# Side-chain preferences of a minibinder against a Streptomyces beta-hydroxyacyl-ACP dehydratase

The target is a beta-hydroxyacyl-ACP dehydratase from Streptomyces.

Target sequence: MSPACTPVAGRIEHGTAPDGTARVSMTVGPGEPVFPGHYPGFPIFPGVCVIEFLHRGALAAAPEPDHTWVLSGIESARFTNPVFPGDTLTADLTWRRDGADGRCSASVTGPRGGVARIALRFEDEGAR

Starting binder sequence: RLPYDPDAFDVRARLTSREELLRLTDEEIAKFDGPPPKGGPPEPLRRWQRWIRDYLRRIFGIR

Modelled complex:
Amino acid sequence: MSPACTPVAGRIEHGTAPDGTARVSMTVGPGEPVFPGHYPGFPIFPGVCVIEFLHRGALAAAPEPDHTWVLSGIESARFTNPVFPGDTLTADLTWRRDGADGRCSASVTGPRGGVARIALRFEDEGAR
Amino acid sequence: RLPYDPDAFDVRARLTSREELLRLTDEEIAKFDGPPPKGGPPEPLRRWQRWIRDYLRRIFGIR
Repeated sequence: MSPACTPVAGRIEHGTAPDGTARVSMTVGPGEPVFPGHYPGFPIFPGVCVIEFLHRGALAAAPEPDHTWVLSGIESARFTNPVFPGDTLTADLTWRRDGADGRCSASVTGPRGGVARIALRFEDEGAR
Repeated sequence: RLPYDPDAFDVRARLTSREELLRLTDEEIAKFDGPPPKGGPPEPLRRWQRWIRDYLRRIFGIR
């Protein structure tokens, strides 16, 4: 029985970098639901769970906070270091409007340096 | 010595449309899991590929 990919259990902390850039962070606990199955004997936080962390962080930092933003693309994703239990991830988020769409670029770092660089595209579905 | 192959952790993936998601191969889907641990992924790779497809479909609003 494989674990279903459950949502990331860690709490996402929201803040601002000193230069005003939106920042989100999360400590990846050893109790994350994915670890028993990914992988036994060598737990590694899946790349899509880093994406889930950024997706939630990006939505929280979106322009037009009363609008519904829907993910419409992962323009790029580059994974450059593993994420292990106990790691705290920090992502600096840059949002840009692109007509009716929005893009959020994220630079994710952890205790051993860069973890991922990911660019998400969203569609603005309008005011709630 | 690192417990993982650092060259295997420069994994690049993209998904530019909902239609493209329906066409991705298992190899392309696996890139969203990141590189495997040293010695290759443990046994349930296809299970994680299926899980990744389901997750991506859900967040893109595809049934």

All structures and effects on binding described here are computational predictions, not experimental measurements.

## 1. Val11Glu

Val11Glu leaves predicted binding essentially unchanged, and the starting sequence remains the working design. Val11 lies in the binder's strand and forms a main-chain hydrogen bond with target Phe79. Glutamate only grazes target Ala77, Arg78 and Phe79, and binder Arg18 loses its hydrogen bond to the backbone of target Leu71. Although the mutation places a negative charge near target Arg78, no salt bridge forms.

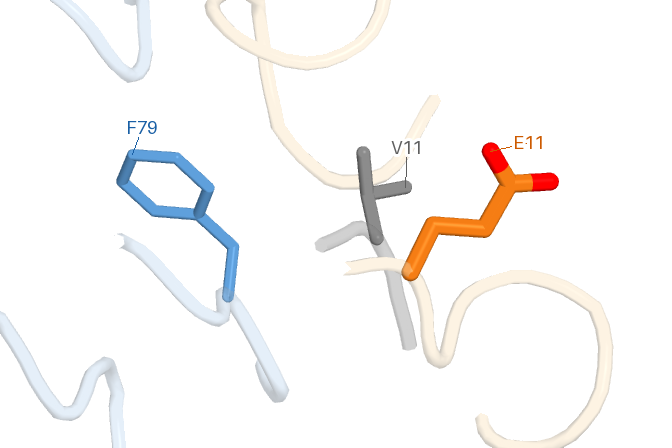
Val11Glu beside target Phe79, with the old side chain in gray, the new one in orange and the target in blue. These views use one predicted model apiece and draw its polar contacts as dashes; a bond that most other predictions lack is treated as absent in the text.

## 2. Phe32Ile

The Phe32Ile variant is predicted to bind far more weakly and is discarded. From the binder's second helix, Phe32 rests against target Val48, Ile51 and Ile74, while its backbone hydrogen-bonds to that of Val48. The isoleucine variant cannot be placed reliably, so its contacts are unknown. A shorter, beta-branched side chain may be unable to cover the hydrophobic patch that the ring occupies.

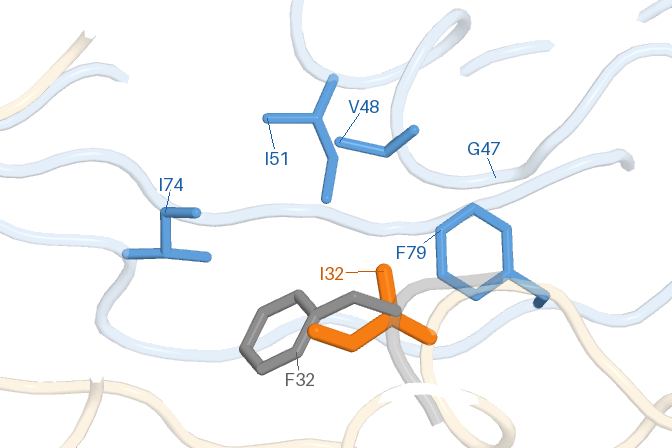
Phe32Ile with target Gly47, Val48, Ile51, Ile74 and Phe79.

## 3. Trp51Arg

With Trp51Arg, the binder ranks about level with the working design, which keeps its tryptophan. Trp51, in the third helix, lies against target Val48, whereas arginine finds no consistent partner. Binder Phe32 also loses its packing with Val48. Since exchanging an aromatic ring for a charged group makes so little difference, the contact at position 51 is probably a secondary one.

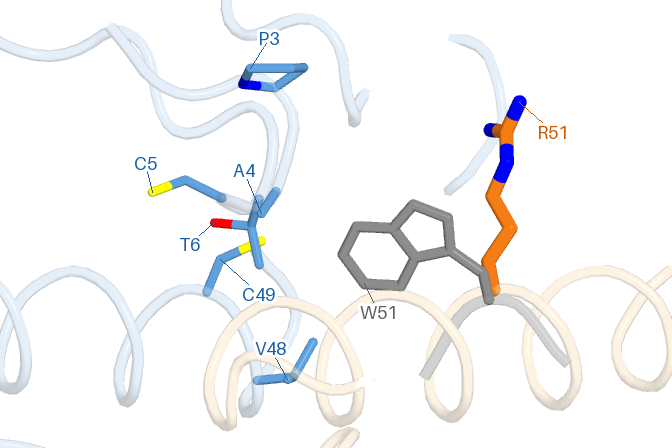
Trp51Arg with target Pro3, Ala4, Cys5, Thr6, Val48 and Cys49.

## 4. Ser17Gln

Ser17Gln is not expected to alter affinity appreciably and is not retained. At this loop position, serine skims target Ser72, and the longer glutamine instead brushes target Arg121. Elsewhere, binder Arg58 gains a hydrogen bond to the backbone of target Cys5, while binder Phe9 loses its packing with target Asn81 and binder Arg18 its bond to target Leu71. Neither polar side chain seems to engage the target enough to matter.

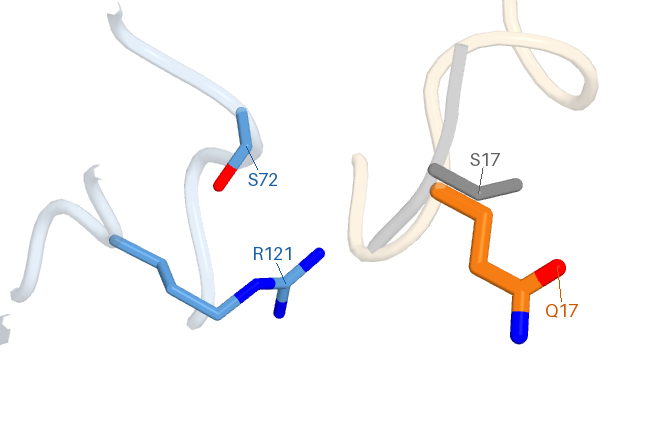
Ser17Gln near target Ser72 and Arg121.

## 5. Phe9Trp

Phe9Trp is predicted to improve binding greatly, and the variant becomes the working design. Phe9 sits in the loop before the binder's strand, against target Thr80, Asn81 and Pro82. Tryptophan preserves these contacts and also reaches target Phe79, while binder Phe32 gains a main-chain hydrogen bond with target Gly47. The larger indole plausibly buries more surface where the target's strand runs into a loop.

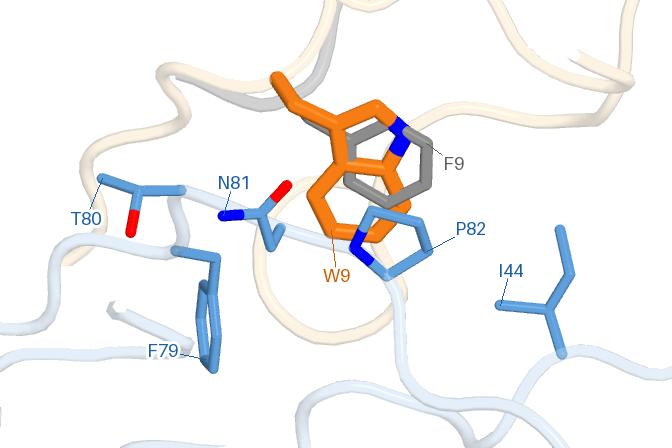
Phe9Trp with target Ile44, Phe79, Thr80, Asn81 and Pro82.

## 6. Thr16Arg

Predicted binding is about the same after Thr16Arg, so threonine stays. Either residue, in the loop just beyond the binder's strand, hydrogen-bonds to target Arg121 through its own backbone. Binder Trp9 picks up a contact with target Ile44, without evident benefit. A bond made by the main chain need not depend on the side chain, which may explain the tolerance.

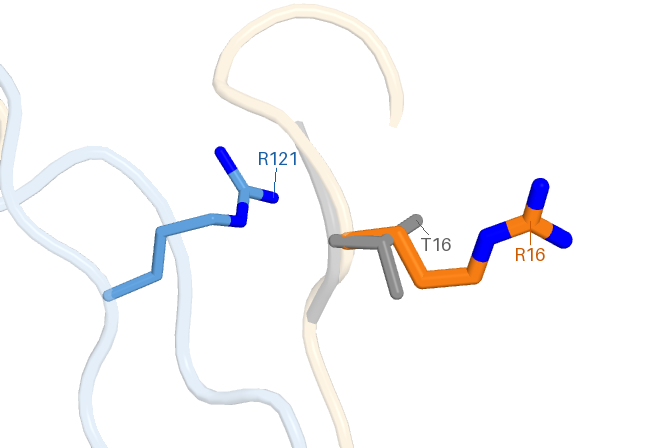
Thr16Arg beside target Arg121.

## 7. Trp9Thr

Trp9Thr ranks lower than the working design, and tryptophan is kept. The indole's packing along target Phe79 to Pro82 gives way to hydrogen bonds from threonine's main chain and side chain to the backbone of target Thr80. Binder Pro35 also comes into contact with target Phe79 and Asn81. These new interactions apparently fail to compensate for the loss of a broad aromatic surface.

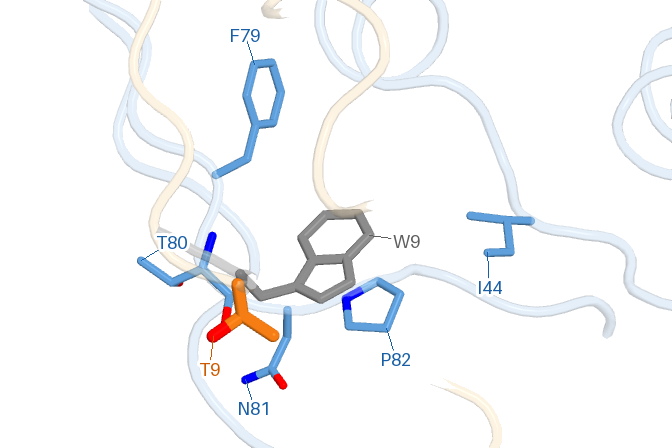
Trp9Thr with target Ile44 and the stretch from Phe79 to Pro82.

## 8. Asp10Tyr

Asp10Tyr is expected to reduce affinity sharply and is rejected. Asp10, immediately before the binder's strand, forms a salt bridge with target Arg78. Tyrosine lies against that arginine but offers no opposing charge. Binder Val11 and Arg12 lose their packing with target Phe79 and Arg78, respectively, and the salt bridge between binder Arg18 and target Glu123 disappears. Removing the charge while adding bulk may disturb the fit along the whole strand.

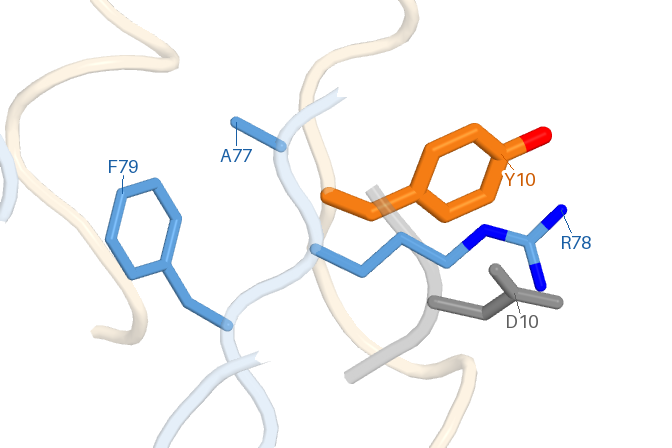
Asp10Tyr with target Ala77, Arg78 and Phe79, the previous binder superimposed on the new pose.

## 9. Ala13Val

Ala13Val makes no clear difference to predicted binding, and the working design is unaltered. Both residues pair with target Ala77 through a main-chain hydrogen bond between strands. Valine adds side-chain packing with Ala77, but binder Phe32 loses contact with target Ile74. The strand thus accommodates a somewhat larger residue here, with the local gain perhaps offset by the loss elsewhere.

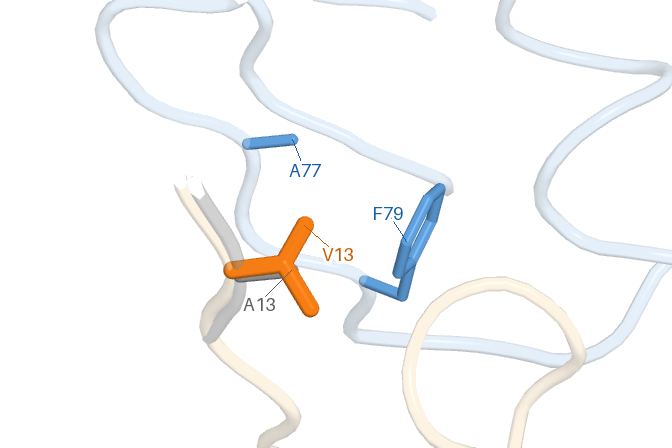
Ala13Val next to target Ala77 and Phe79.

## 10. Phe32Leu

Predicted binding is greatly reduced by Phe32Leu, so phenylalanine remains. Leucine keeps the main-chain hydrogen bond with target Val48 but loses the one with Gly47, along with the packing against target Val48, Ile51 and Ile74. Binder Val11 also stops packing with target Phe79. Together with the isoleucine result, this suggests that hydrophobicity alone is insufficient and that the site needs the reach and flat shape of the ring.

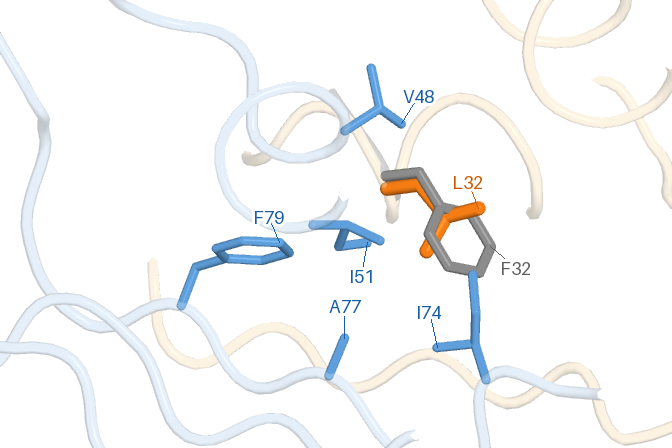
Phe32Leu with target Val48, Ile51, Ile74, Ala77 and Phe79.

## 11. Pro41Tyr

The Pro41Tyr variant ranks far lower and is set aside. Proline and tyrosine both touch target Tyr39 from the loop before the binder's third helix. Binder Pro37 loses contact with target Ile44, while binder Tyr55 gains a hydrogen bond to the backbone of target Glu52. These modest changes do not explain so large an effect. One possibility is that proline's constrained backbone helps to hold the loop in shape.

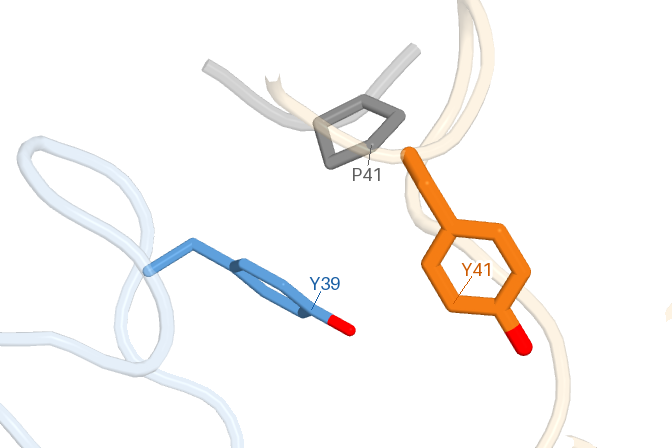
Pro41Tyr beside target Tyr39.

## 12. Leu15Ile

With Leu15Ile, the binder is predicted to bind more tightly, and the mutation is carried forward. This strand position keeps its main-chain hydrogen bond with target Ile74, and the only new contact is between binder Arg18 and target Ser72. The contacts therefore offer little explanation. Beta-branched residues generally favor extended conformations, so isoleucine may steady the end of the strand for pairing with the target.

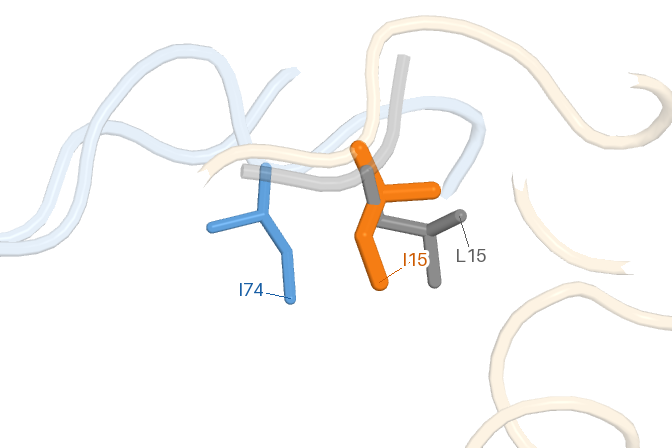
Leu15Ile next to target Ile74.

## 13. Pro44Ile

Pro44Ile is expected to enhance affinity and joins the working design. Pro44, early in the binder's third helix, has no persistent contact with the target, whereas isoleucine settles against target Tyr39. Added nonpolar contact with that aromatic residue is a likely source of the gain. Replacing proline also restores a backbone amide hydrogen, which could affect the helix, and the trial does not separate these effects.

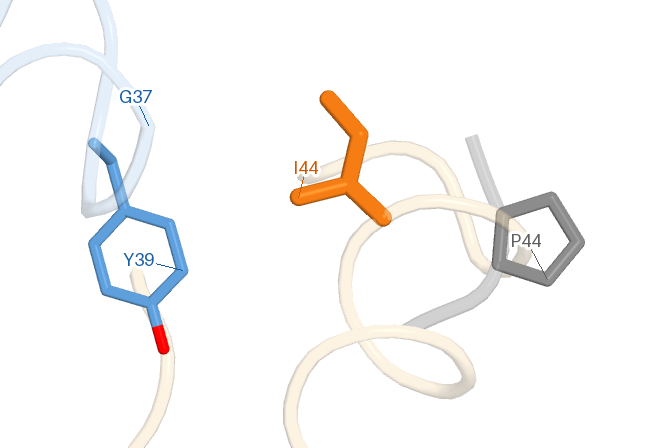
Pro44Ile with target Gly37 and Tyr39, the previous binder overlaid on the new pose.

## 14. Thr16Arg

Thr16Arg, now made in a binder carrying Ile15 and Ile44, again leaves predicted binding effectively unchanged and is not adopted. The hydrogen bond from this loop residue's backbone to target Arg121 persists. The same result in two backgrounds supports the inference that position 16 contributes chiefly through its main chain.

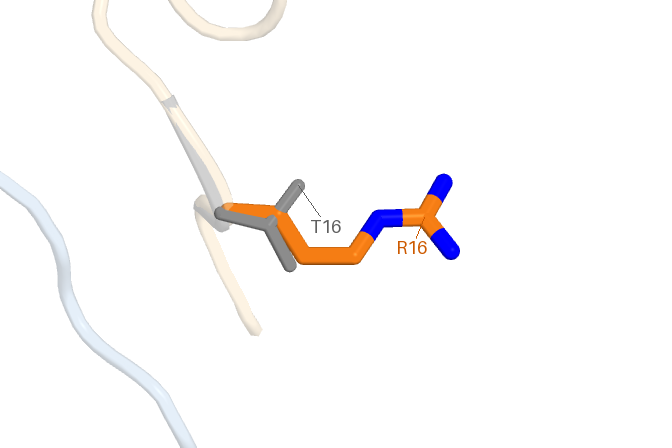
Thr16Arg, with no target residue near enough to be shown.

## 15. Arg12Tyr

The Arg12Tyr variant ranks alongside the working design, which retains arginine. Arg12 extends from the binder's strand to lie against target Arg78, bringing positive charges close together. Tyrosine removes that pairing and contacts target Ser76 instead, while binder Val11 loses its packing with target Phe79. Either the repulsion costs little, or its relief is balanced by the lost packing.

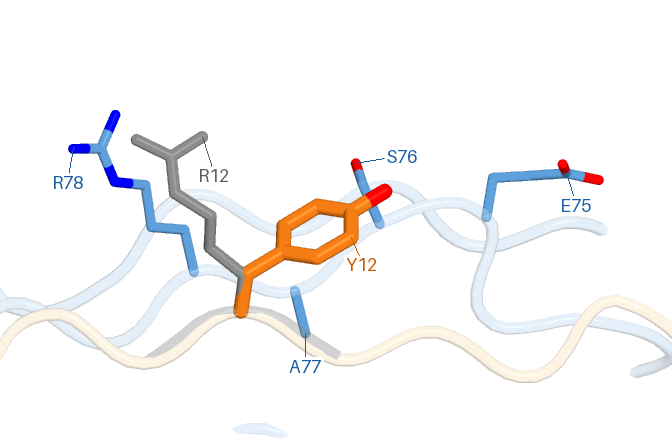
Arg12Tyr with target Glu75, Ser76, Ala77 and Arg78.

## 16. Arg12Met

Arg12Met is predicted neither to improve nor to impair binding, and arginine again stays. Methionine maintains the packing against target Arg78 without carrying a charge, and no other contact changes. This is a cleaner test of the electrostatics than tyrosine provides, and it suggests that the neighboring positive charges impose little penalty.

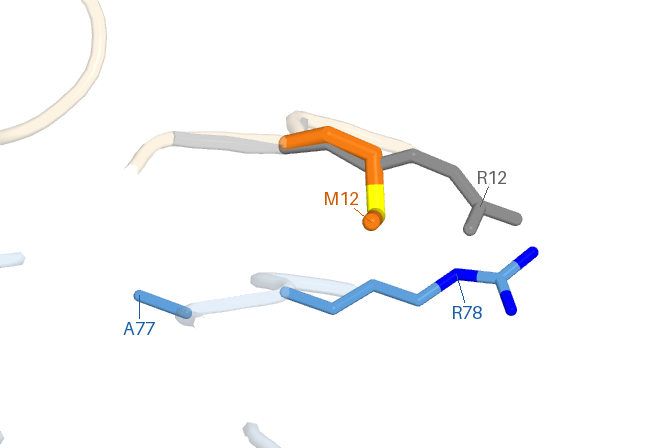
Arg12Met beside target Ala77 and Arg78.

## 17. Ile15Met

Ile15Met is predicted to impair binding severely, so isoleucine is kept. The main-chain hydrogen bond with target Ile74 survives, but binder Val11 no longer packs with target Phe79, and binder Arg14 and Phe32 lose hydrogen bonds to the backbones of target Glu75 and Gly47, respectively. A flexible, unbranched side chain may support the strand less well. That reading agrees with beta-branched isoleucine ranking above both leucine and methionine.

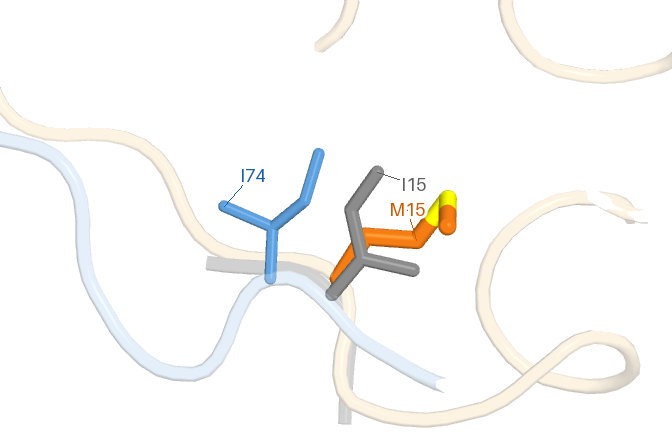
Ile15Met next to target Ile74.

## 18. Asp10Gln

The Asp10Gln variant is predicted to bind more weakly and is not carried forward. Glutamine gives up the salt bridge with target Arg78 and rests against target Thr80, while neighboring binder Trp9 trades its contact with target Phe79 for one with target Ile44. Both neutral replacements at this loop position rank below aspartate, which points to the negative charge as the useful feature.

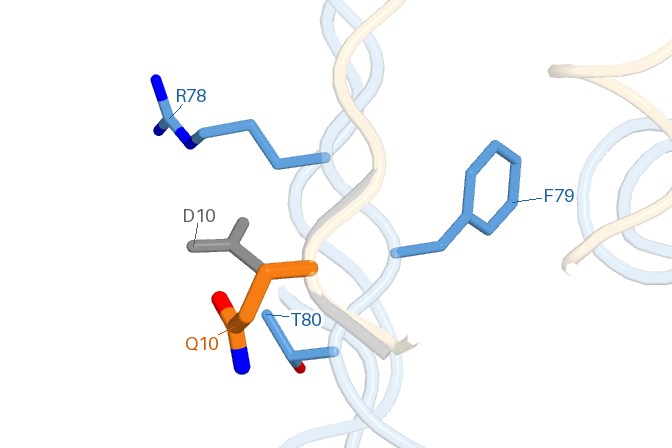
Asp10Gln with target Arg78, Phe79 and Thr80.

## The resulting design and the target's preferences

The highest-ranking design combines Phe9Trp, Leu15Ile and Pro44Ile, and is predicted to bind far more tightly than the starting binder. Its interface is modelled with confidence.

Final binder sequence: RLPYDPDAWDVRARITSREELLRLTDEEIAKFDGPPPKGGPPEILRRWQRWIRDYLRRIFGIR

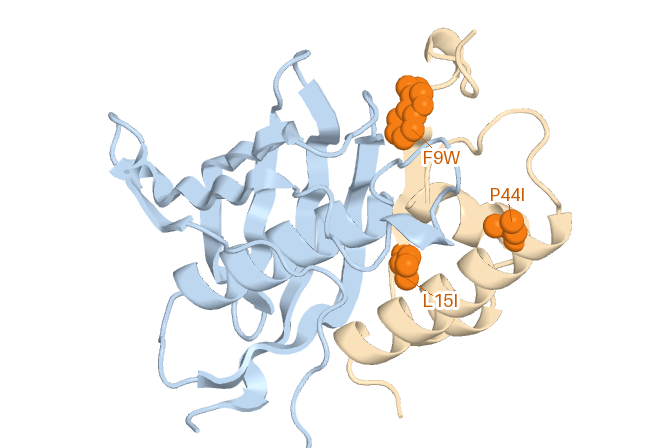
The whole final complex, with the target in pale blue, the binder in pale orange and the side chains that differ from the start as orange spheres.

The predictions favor a binder whose strand pairs with target Ile74, Ala77 and Phe79 through the backbone of binder positions 15, 13 and 11. Beta-branched isoleucine is preferred at position 15. Just before the strand, the preference is for a large aromatic tryptophan at position 9, covering target Phe79 to Pro82, and an acidic aspartate at position 10, facing target Arg78.

Away from the strand, the models favor phenylalanine at binder position 32, against target Val48, Ile51 and Ile74, together with proline at 41 and nonpolar isoleucine at 44, both beside target Tyr39. Binder Arg18 and Asp33 supply further polar contacts, and binder Trp48, Tyr55, Ile59 and Phe60 form a largely hydrophobic helical face, although no trial tests these residues directly.

The substitutions tried at binder positions 11, 12, 13, 16, 17 and 51 make little predicted difference. Those the predictions advise against are aliphatic replacements for the ring at 32, neutral residues at 10, threonine at 9, methionine at 15 and tyrosine at 41.